The binder covered a patch of helices and neighbouring loops on a PadR N-terminal domain-containing transcription regulator from Gemmatimonadota. Every structure and every effect on binding described here came from computation, not experiment.

Target sequence: MRQTAMKSHWFHILLSLADSDLHGTAIMEEVLDRTDRQLRLWPGKLYGALREMTDAGLIGEVAAPDGAPTEGGKRRFYSITREGRMELAEEVERLATIVRIAEAKGAGPRTA

Starting minibinder, 91 residues: MLSFFASDRDMLRFVKQMVKELAEIVERAERGELTRRDIRELEGIYEDKNFAQFLKDLGKESDDEEFRRYLRALERLYRELLRIYRRLRNA

In silico complex, binder last:
Amino acid sequence: MRQTAMKSHWFHILLSLADSDLHGTAIMEEVLDRTDRQLRLWPGKLYGALREMTDAGLIGEVAAPDGAPTEGGKRRFYSITREGRMELAEEVERLATIVRIAEAKGAGPRTA
Amino acid sequence: MLSFFASDRDMLRFVKQMVKELAEIVERAERGELTRRDIRELEGIYEDKNFAQFLKDLGKESDDEEFRRYLRALERLYRELLRIYRRLRNA
């Protein structure tokens, strides 16, 4: 069980990959949509995180599922690994516990 | 290297959209009308220490004249936004 928060951008990346293999701009757009356009993962930060998470074994690079890039381009999609799913599930559990505590204290969205 | 785009068309669309959005922030800054959202965007791009390298690598993806024109505009806007944010932090 996680003792401390996952990095916010790592959480959003893993969550975006939980049900689909995605390329970089698709991850950026899903995070924007999920956060009501409040959180933009800037490209340099996103690319650096994808490398770190690949090195940590949380995600892997895979070939594009369908369609081809242009002749001059090589496309990489990212896929969440089993370890990545385990880490994501642990973070979700940590957050769910925090939400239950907040609700018990009358601090949740329903009490406003 | 850049696995960000579904196609060259998507790449050009992305750069055009960034130019539009960042130019609007610069214009608001020139009028003294930066919003809270603008400040958040400025902080985000300032904190993205790899963004300059990302733009350099992006420049290697296509020799298309329209693409390179927008990319140069984006590079100019990026530098201007960094200057704007540094002034805000140091004021």

Residues belong to the binder unless assigned to the target. The binder's N-terminal loop ran along target H23, G24 and T25, while its helices gathered around target W42, P43 and G44. Each variant was made from the incumbent, the best design up to that point.

## Variant 1

The predicted verdict on R40Y, I45P and F54Y was a large loss. R40 had hydrogen-bonded to target Q38, while I45 and F54 had rested on target W42 and P43, respectively. No reliable pose emerged. Proline may have disrupted the second helix, but its effect was not isolated.

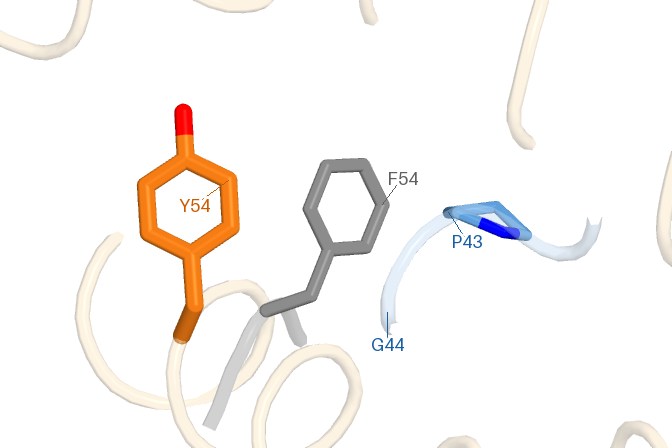
F54Y beside target P43 and G44, with the old side chain gray, the new one orange and target residues blue. Here and below, any dashes link polar atoms that lie close in one sampled model; only those that persist from model to model count as bonds in the text.

## Variant 2

With F5A, F14Y and E21N, predicted binding deteriorated sharply. The phenylalanines had covered target T25, M28 and P43, and E21 had formed a salt bridge with target R40. Losing a ring and a charge plausibly hurt, although the variant could not be placed confidently.

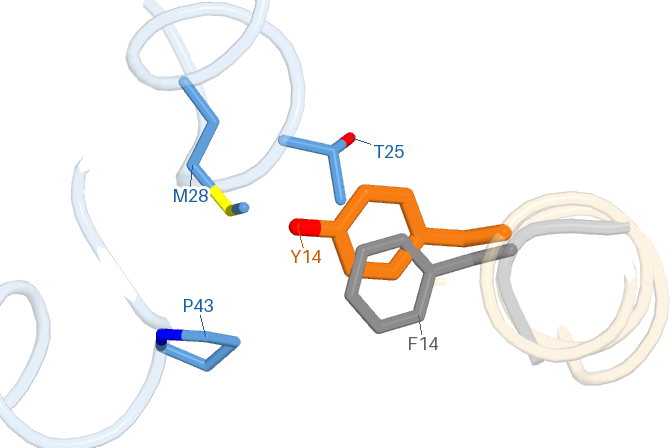
F14Y, laid onto the earlier pose, near target T25, M28 and P43.

## Variant 3

Once L2I and I45M were introduced, the design became a tighter predicted binder and the new incumbent. I2 only grazed target K74, R75 and R76, and M45 lay on target W42 as isoleucine had. The benefit may have been indirect: S3 gained a hydrogen bond to target E61, and S7 and D8 reached target E71.

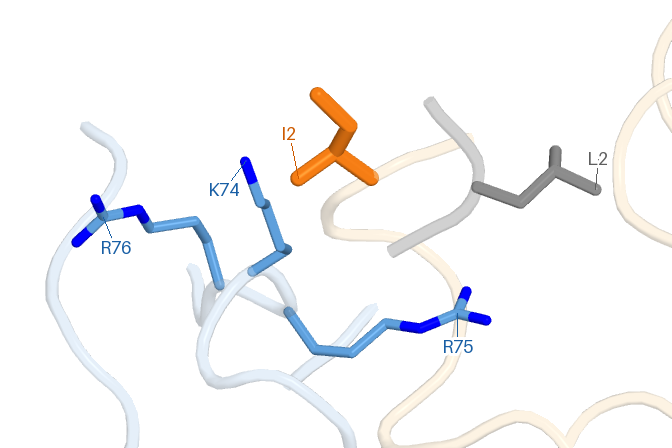
L2I beside target K74, R75 and R76.

## Variant 4

A6T, S7E and E61D were a predicted loss for binding. Position 6 left target H23, and position 7 moved from target E71 to target H23 and F77, while binder position 61 stayed peripheral. The pose shifted, and S3 lost its hydrogen bonds to target G24 and E61.

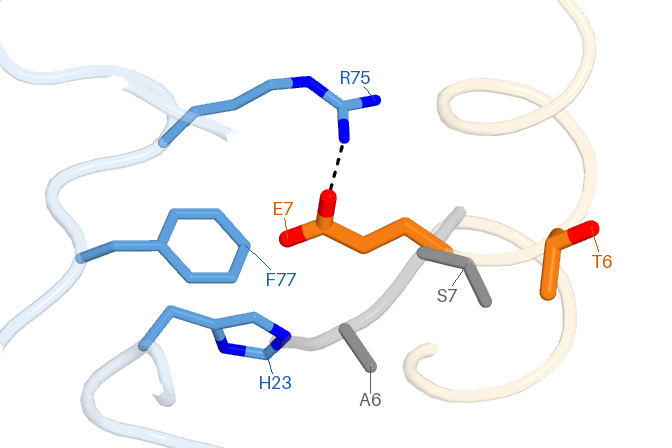
S7E and A6T near target H23, R75 and F77, with the old binder laid onto the new pose.

## Variant 5

For F5E, D10H and N50R, the computed verdict was roughly neutral, and the incumbent stayed. Positions 5 and 10 released target T25, while R50 remained against target G44. A shifted pose again cost S3 those hydrogen bonds, but new contacts, including F14 against target E29, may have compensated.

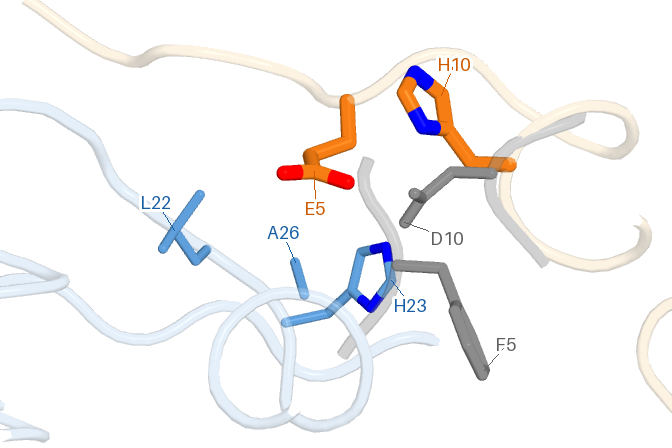
D10H and F5E near target L22, H23 and A26, with the old binder laid onto the new pose.

## Variant 6

With F4M and A6K, modelled binding deteriorated. M4 kept the backbone hydrogen bonds to target G24 and T25 but no longer packed against target T25 or L46, suggesting that a ring filled this site better than a flexible chain. K6 still met target H23.

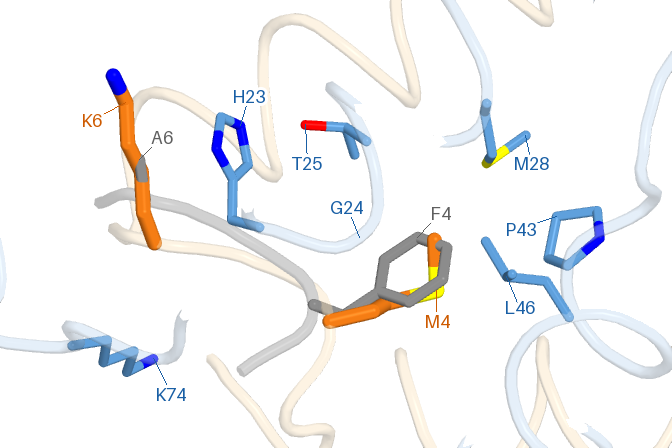
F4M and A6K among target H23, G24, T25, P43 and L46.

## Variant 7

Once E41D, M45I and N50Q were made, predicted binding tightened, and all three were carried forward. The shorter D41 traded a salt bridge with target R40 for packing against target W42. The restored I45 and the new Q50 kept their positions' partners, target W42 and G44. Farther away, M1 settled on target Y47 and I2 formed a backbone hydrogen bond with target R76.

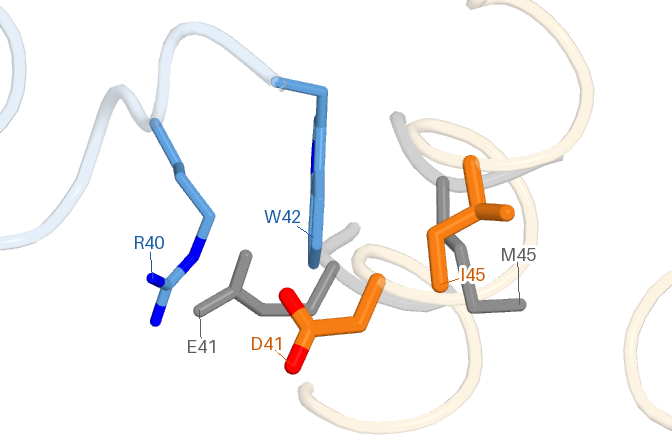
E41D and M45I beside target R40 and W42.

## Variant 8

M1R, R9K and D10I were a large predicted loss. R1 offered target Y47 a backbone hydrogen bond in place of methionine's packing, K9 preserved the salt bridge with target E71, and I10 met target H23. I2 and S3 lost backbone pairing with target R76 and G24, which suggested a loosened N-terminal loop.

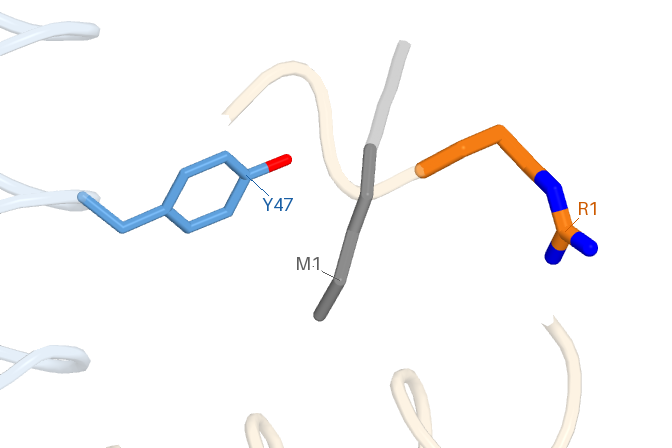
M1R beside target Y47, with the old binder laid onto the new pose.

## Variant 9

The modelled verdict on A6N and D48R was a large loss. A6 had touched target H23, and D48 had nestled against target W42 while hydrogen-bonding to the backbone of target G44 and K45. A carboxylate can accept bonds from backbone amides at a helix's start, whereas arginine's side chain cannot. Without a dependable pose, that explanation remained an inference.

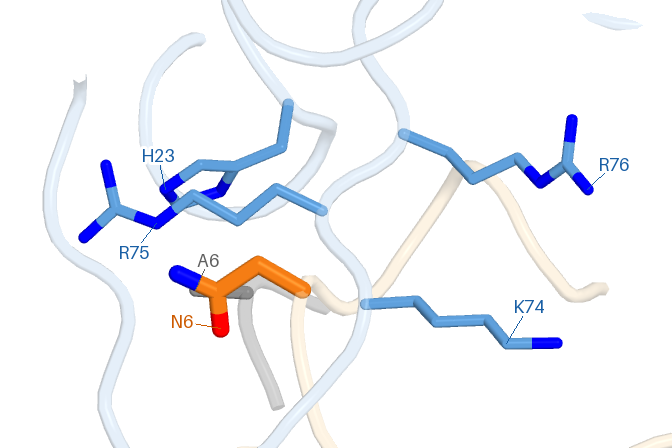
A6N near target H23, K74, R75 and R76.

## Variant 10

With A6L and D10W, predicted binding fell below the incumbent's. Where aspartate had hardly reached the surface, W10 spread across target H23, T25, A26 and E29. However, the pose shifted, position 6 left target H23, and M1 and I2 lost contacts. The bulky indole may have displaced the loop.

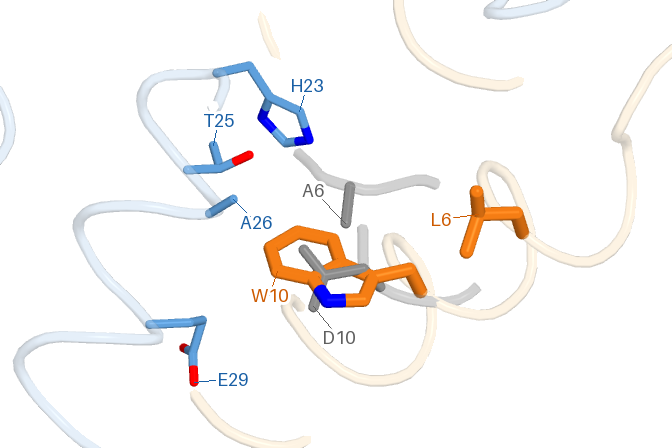
A6L and D10W near target H23, T25, A26 and E29, with the old binder laid onto the new pose.

## Variant 11

Once D48Q and D57W were introduced, the design became a far weaker predicted binder, with no trustworthy pose. D57 had only skimmed target Y47 and R51. The longer, neutral glutamine may have failed to reproduce D48's bonds to the target backbone, although tryptophan's bulk could also have contributed.

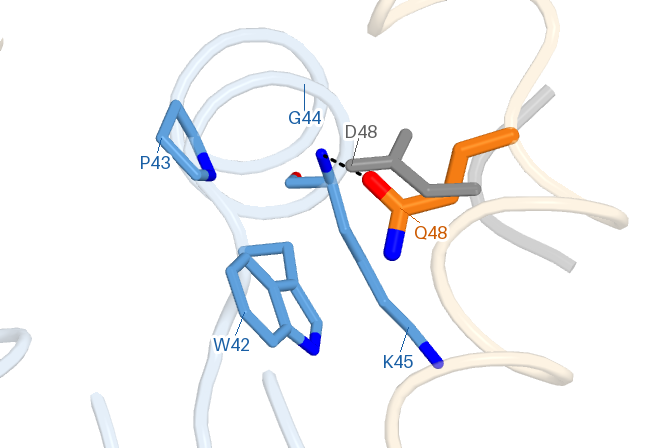
D48Q beside target W42, P43, G44 and K45.

## Variant 12

D8L, E21S and F51M were a computed loss for binding. Salt bridges from D8 to target R75 and from E21 to target R40 both vanished, a likely cost. M51 retained the contact with target P43 and added target W42.

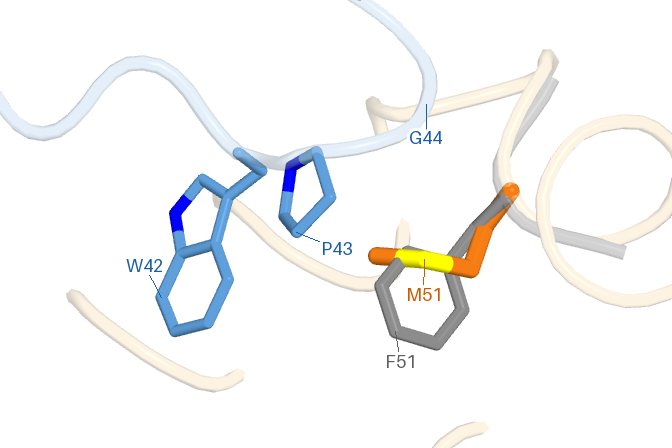
F51M beside target W42, P43 and G44.

## Variant 13

For S3F, F5V and R9S, the predicted verdict was a heavy loss. S3 had fitted against target F77 and Y78 while hydrogen-bonding to target G24 and E61. Phenylalanine, lacking a hydroxyl and probably too large, merely brushed target P69 in a shifted pose. Positions 5 and 9 let go of target T25 and E71.

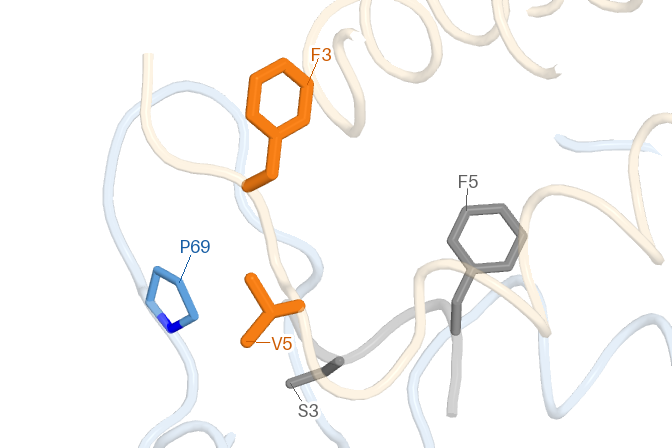
S3F and F5V with target P69, the old binder laid onto the new pose.

## Variant 14

With F14A and F51M, computed binding deteriorated greatly. F14 had spanned target T25, M28 and P43, none of which alanine held. M51 again lay against target W42 and P43, so the missing ring at position 14 seemed the likelier cause.

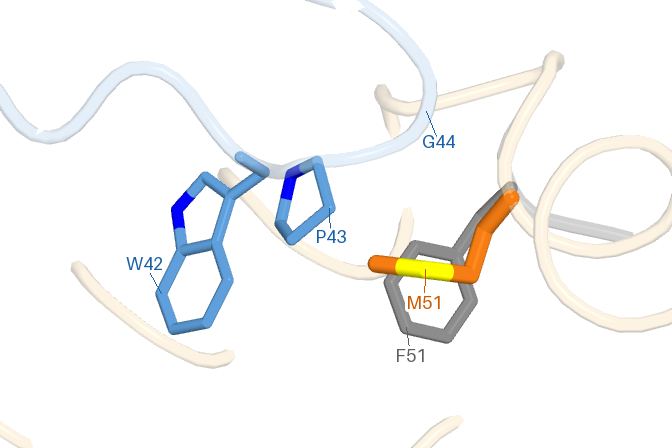
F51M near target W42, P43 and G44.

## Variant 15

Once A6V and M18L were made, predicted binding weakened. V6 added target T70 and F77 to its contact with target H23, but the shorter, branched L18 scarcely reached target W42 and P43, where methionine had packed. I2 and S3 also lost backbone hydrogen bonds, so valine's extra contacts were apparently outweighed.

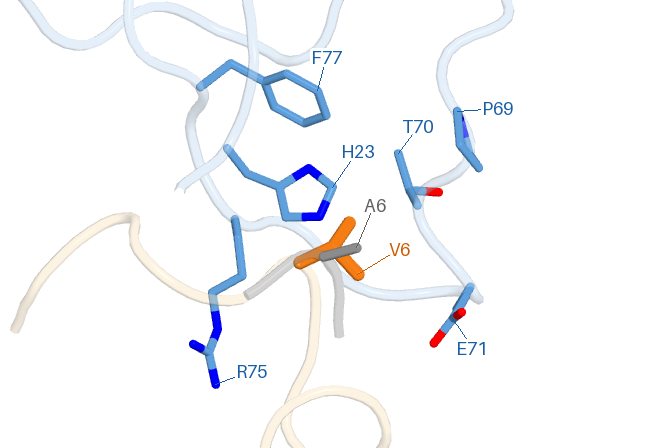
A6V among target H23, P69, T70 and F77.

## Variant 16

I2Q and F5D were a large loss for modelled binding. Q2 released target R76, and D5 exchanged packing on target T25 for a salt bridge with target R75. The pose shifted, and M1 and S3 lost contacts as well. The new charge pair apparently could not make up for the disturbed loop.

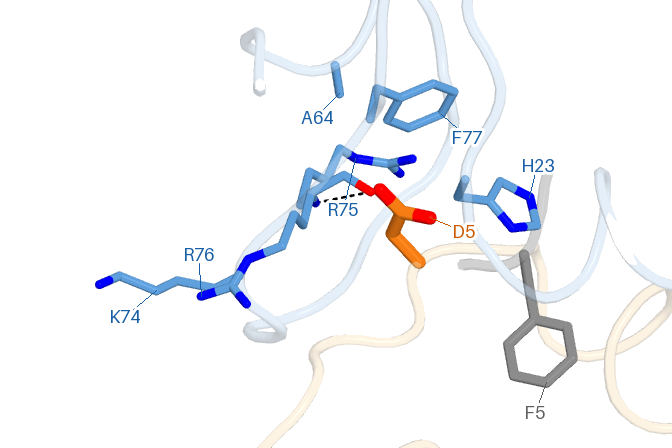
F5D near target H23, K74, R75 and R76, with the old binder laid onto the new pose.

## Variant 17

The predicted verdict on A6L, L22F and F51M was a gain, making this the incumbent. L6 extended from target H23 to target P69 and F77. F22 reached target W42, which L22 had not, as M18 withdrew from it, and M51 touched target W42 and P43. Broader nonpolar packing probably helped. A6L and F51M had each appeared in losing variants, so the accompanying replacements seemed to matter.

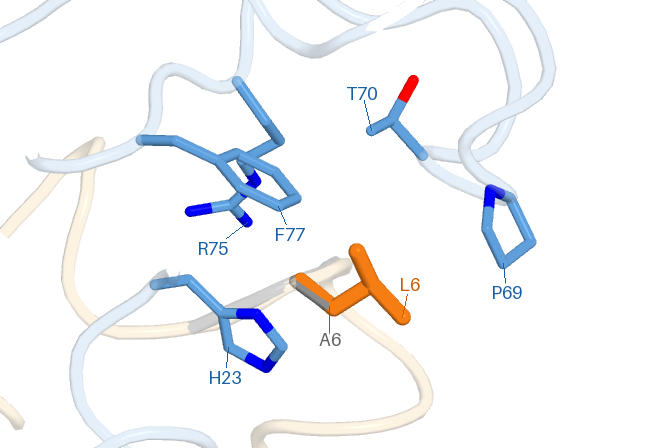
A6L among target H23, P69, T70 and F77.

## Variant 18

With M1L and L6M, predicted binding deteriorated steeply. L1 lost both the packing and the backbone hydrogen bond to target Y47. M6 abandoned target H23, P69 and F77, and R9 lost its salt bridge with target E71. Both replacements were hydrophobic, which suggested that shape mattered at one or both sites.

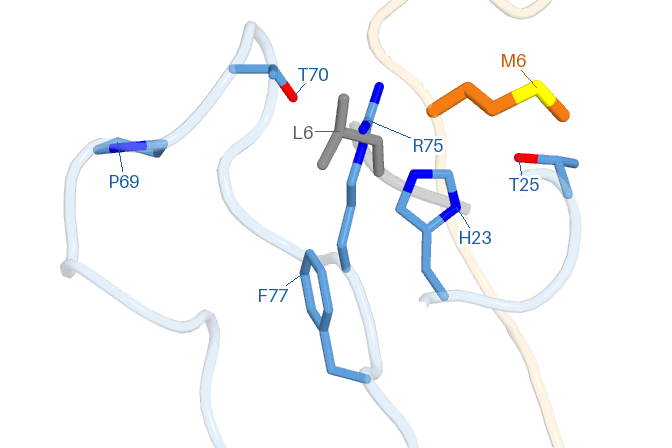
L6M near target H23, P69, R75 and F77.

## What the target favored

Variant 17 was the best design overall, carrying L2I, A6L, L22F, E41D, N50Q and F51M. It was predicted to bind far better than the start, with a confidently modelled interface.

Final sequence: MISFFLSDRDMLRFVKQMVKEFAEIVERAERGELTRRDIRDLEGIYEDKQMAQFLKDLGKESDDEEFRRYLRALERLYRELLRIYRRLRNA

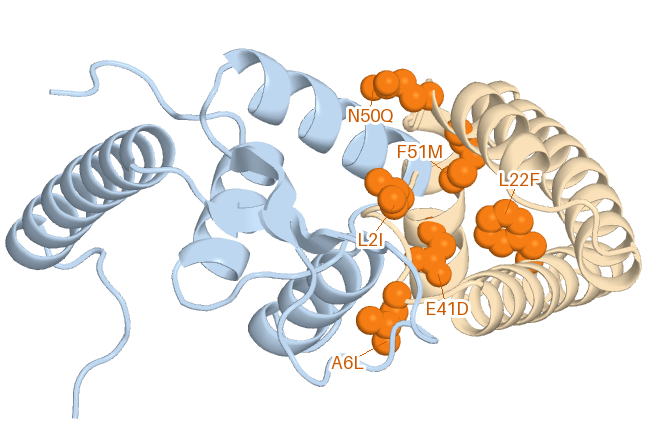
The final complex, with the target pale blue, the binder pale orange and side chains that differ from the start as orange spheres.

The predictions favored a closely fitted N-terminal loop: methionine at position 1 against target Y47, a small hydrogen-bonding residue at 3 beside target E61, and an aromatic ring at 4 among target T25, P43 and L46. Leucine at 6 suited target H23, P69 and F77 when the pose held.

Around target W42 and P43, they favored a nonpolar cover of F14, M18, F22, I45, M51 and F54, with aspartate at 48 bonding to the backbone of target G44 and K45. D8, R9 and E21 supplied complementary charges to target R75, E71 and R40, respectively.

Because replacements always came in groups, these preferences remained inferences. The predictions disfavored variants that put proline in the second helix, added bulk at 3, removed the ring at 4 or 14, or replaced M1 or D48. New contacts generally did not pay when they came at the expense of the N-terminal loop's backbone hydrogen bonds.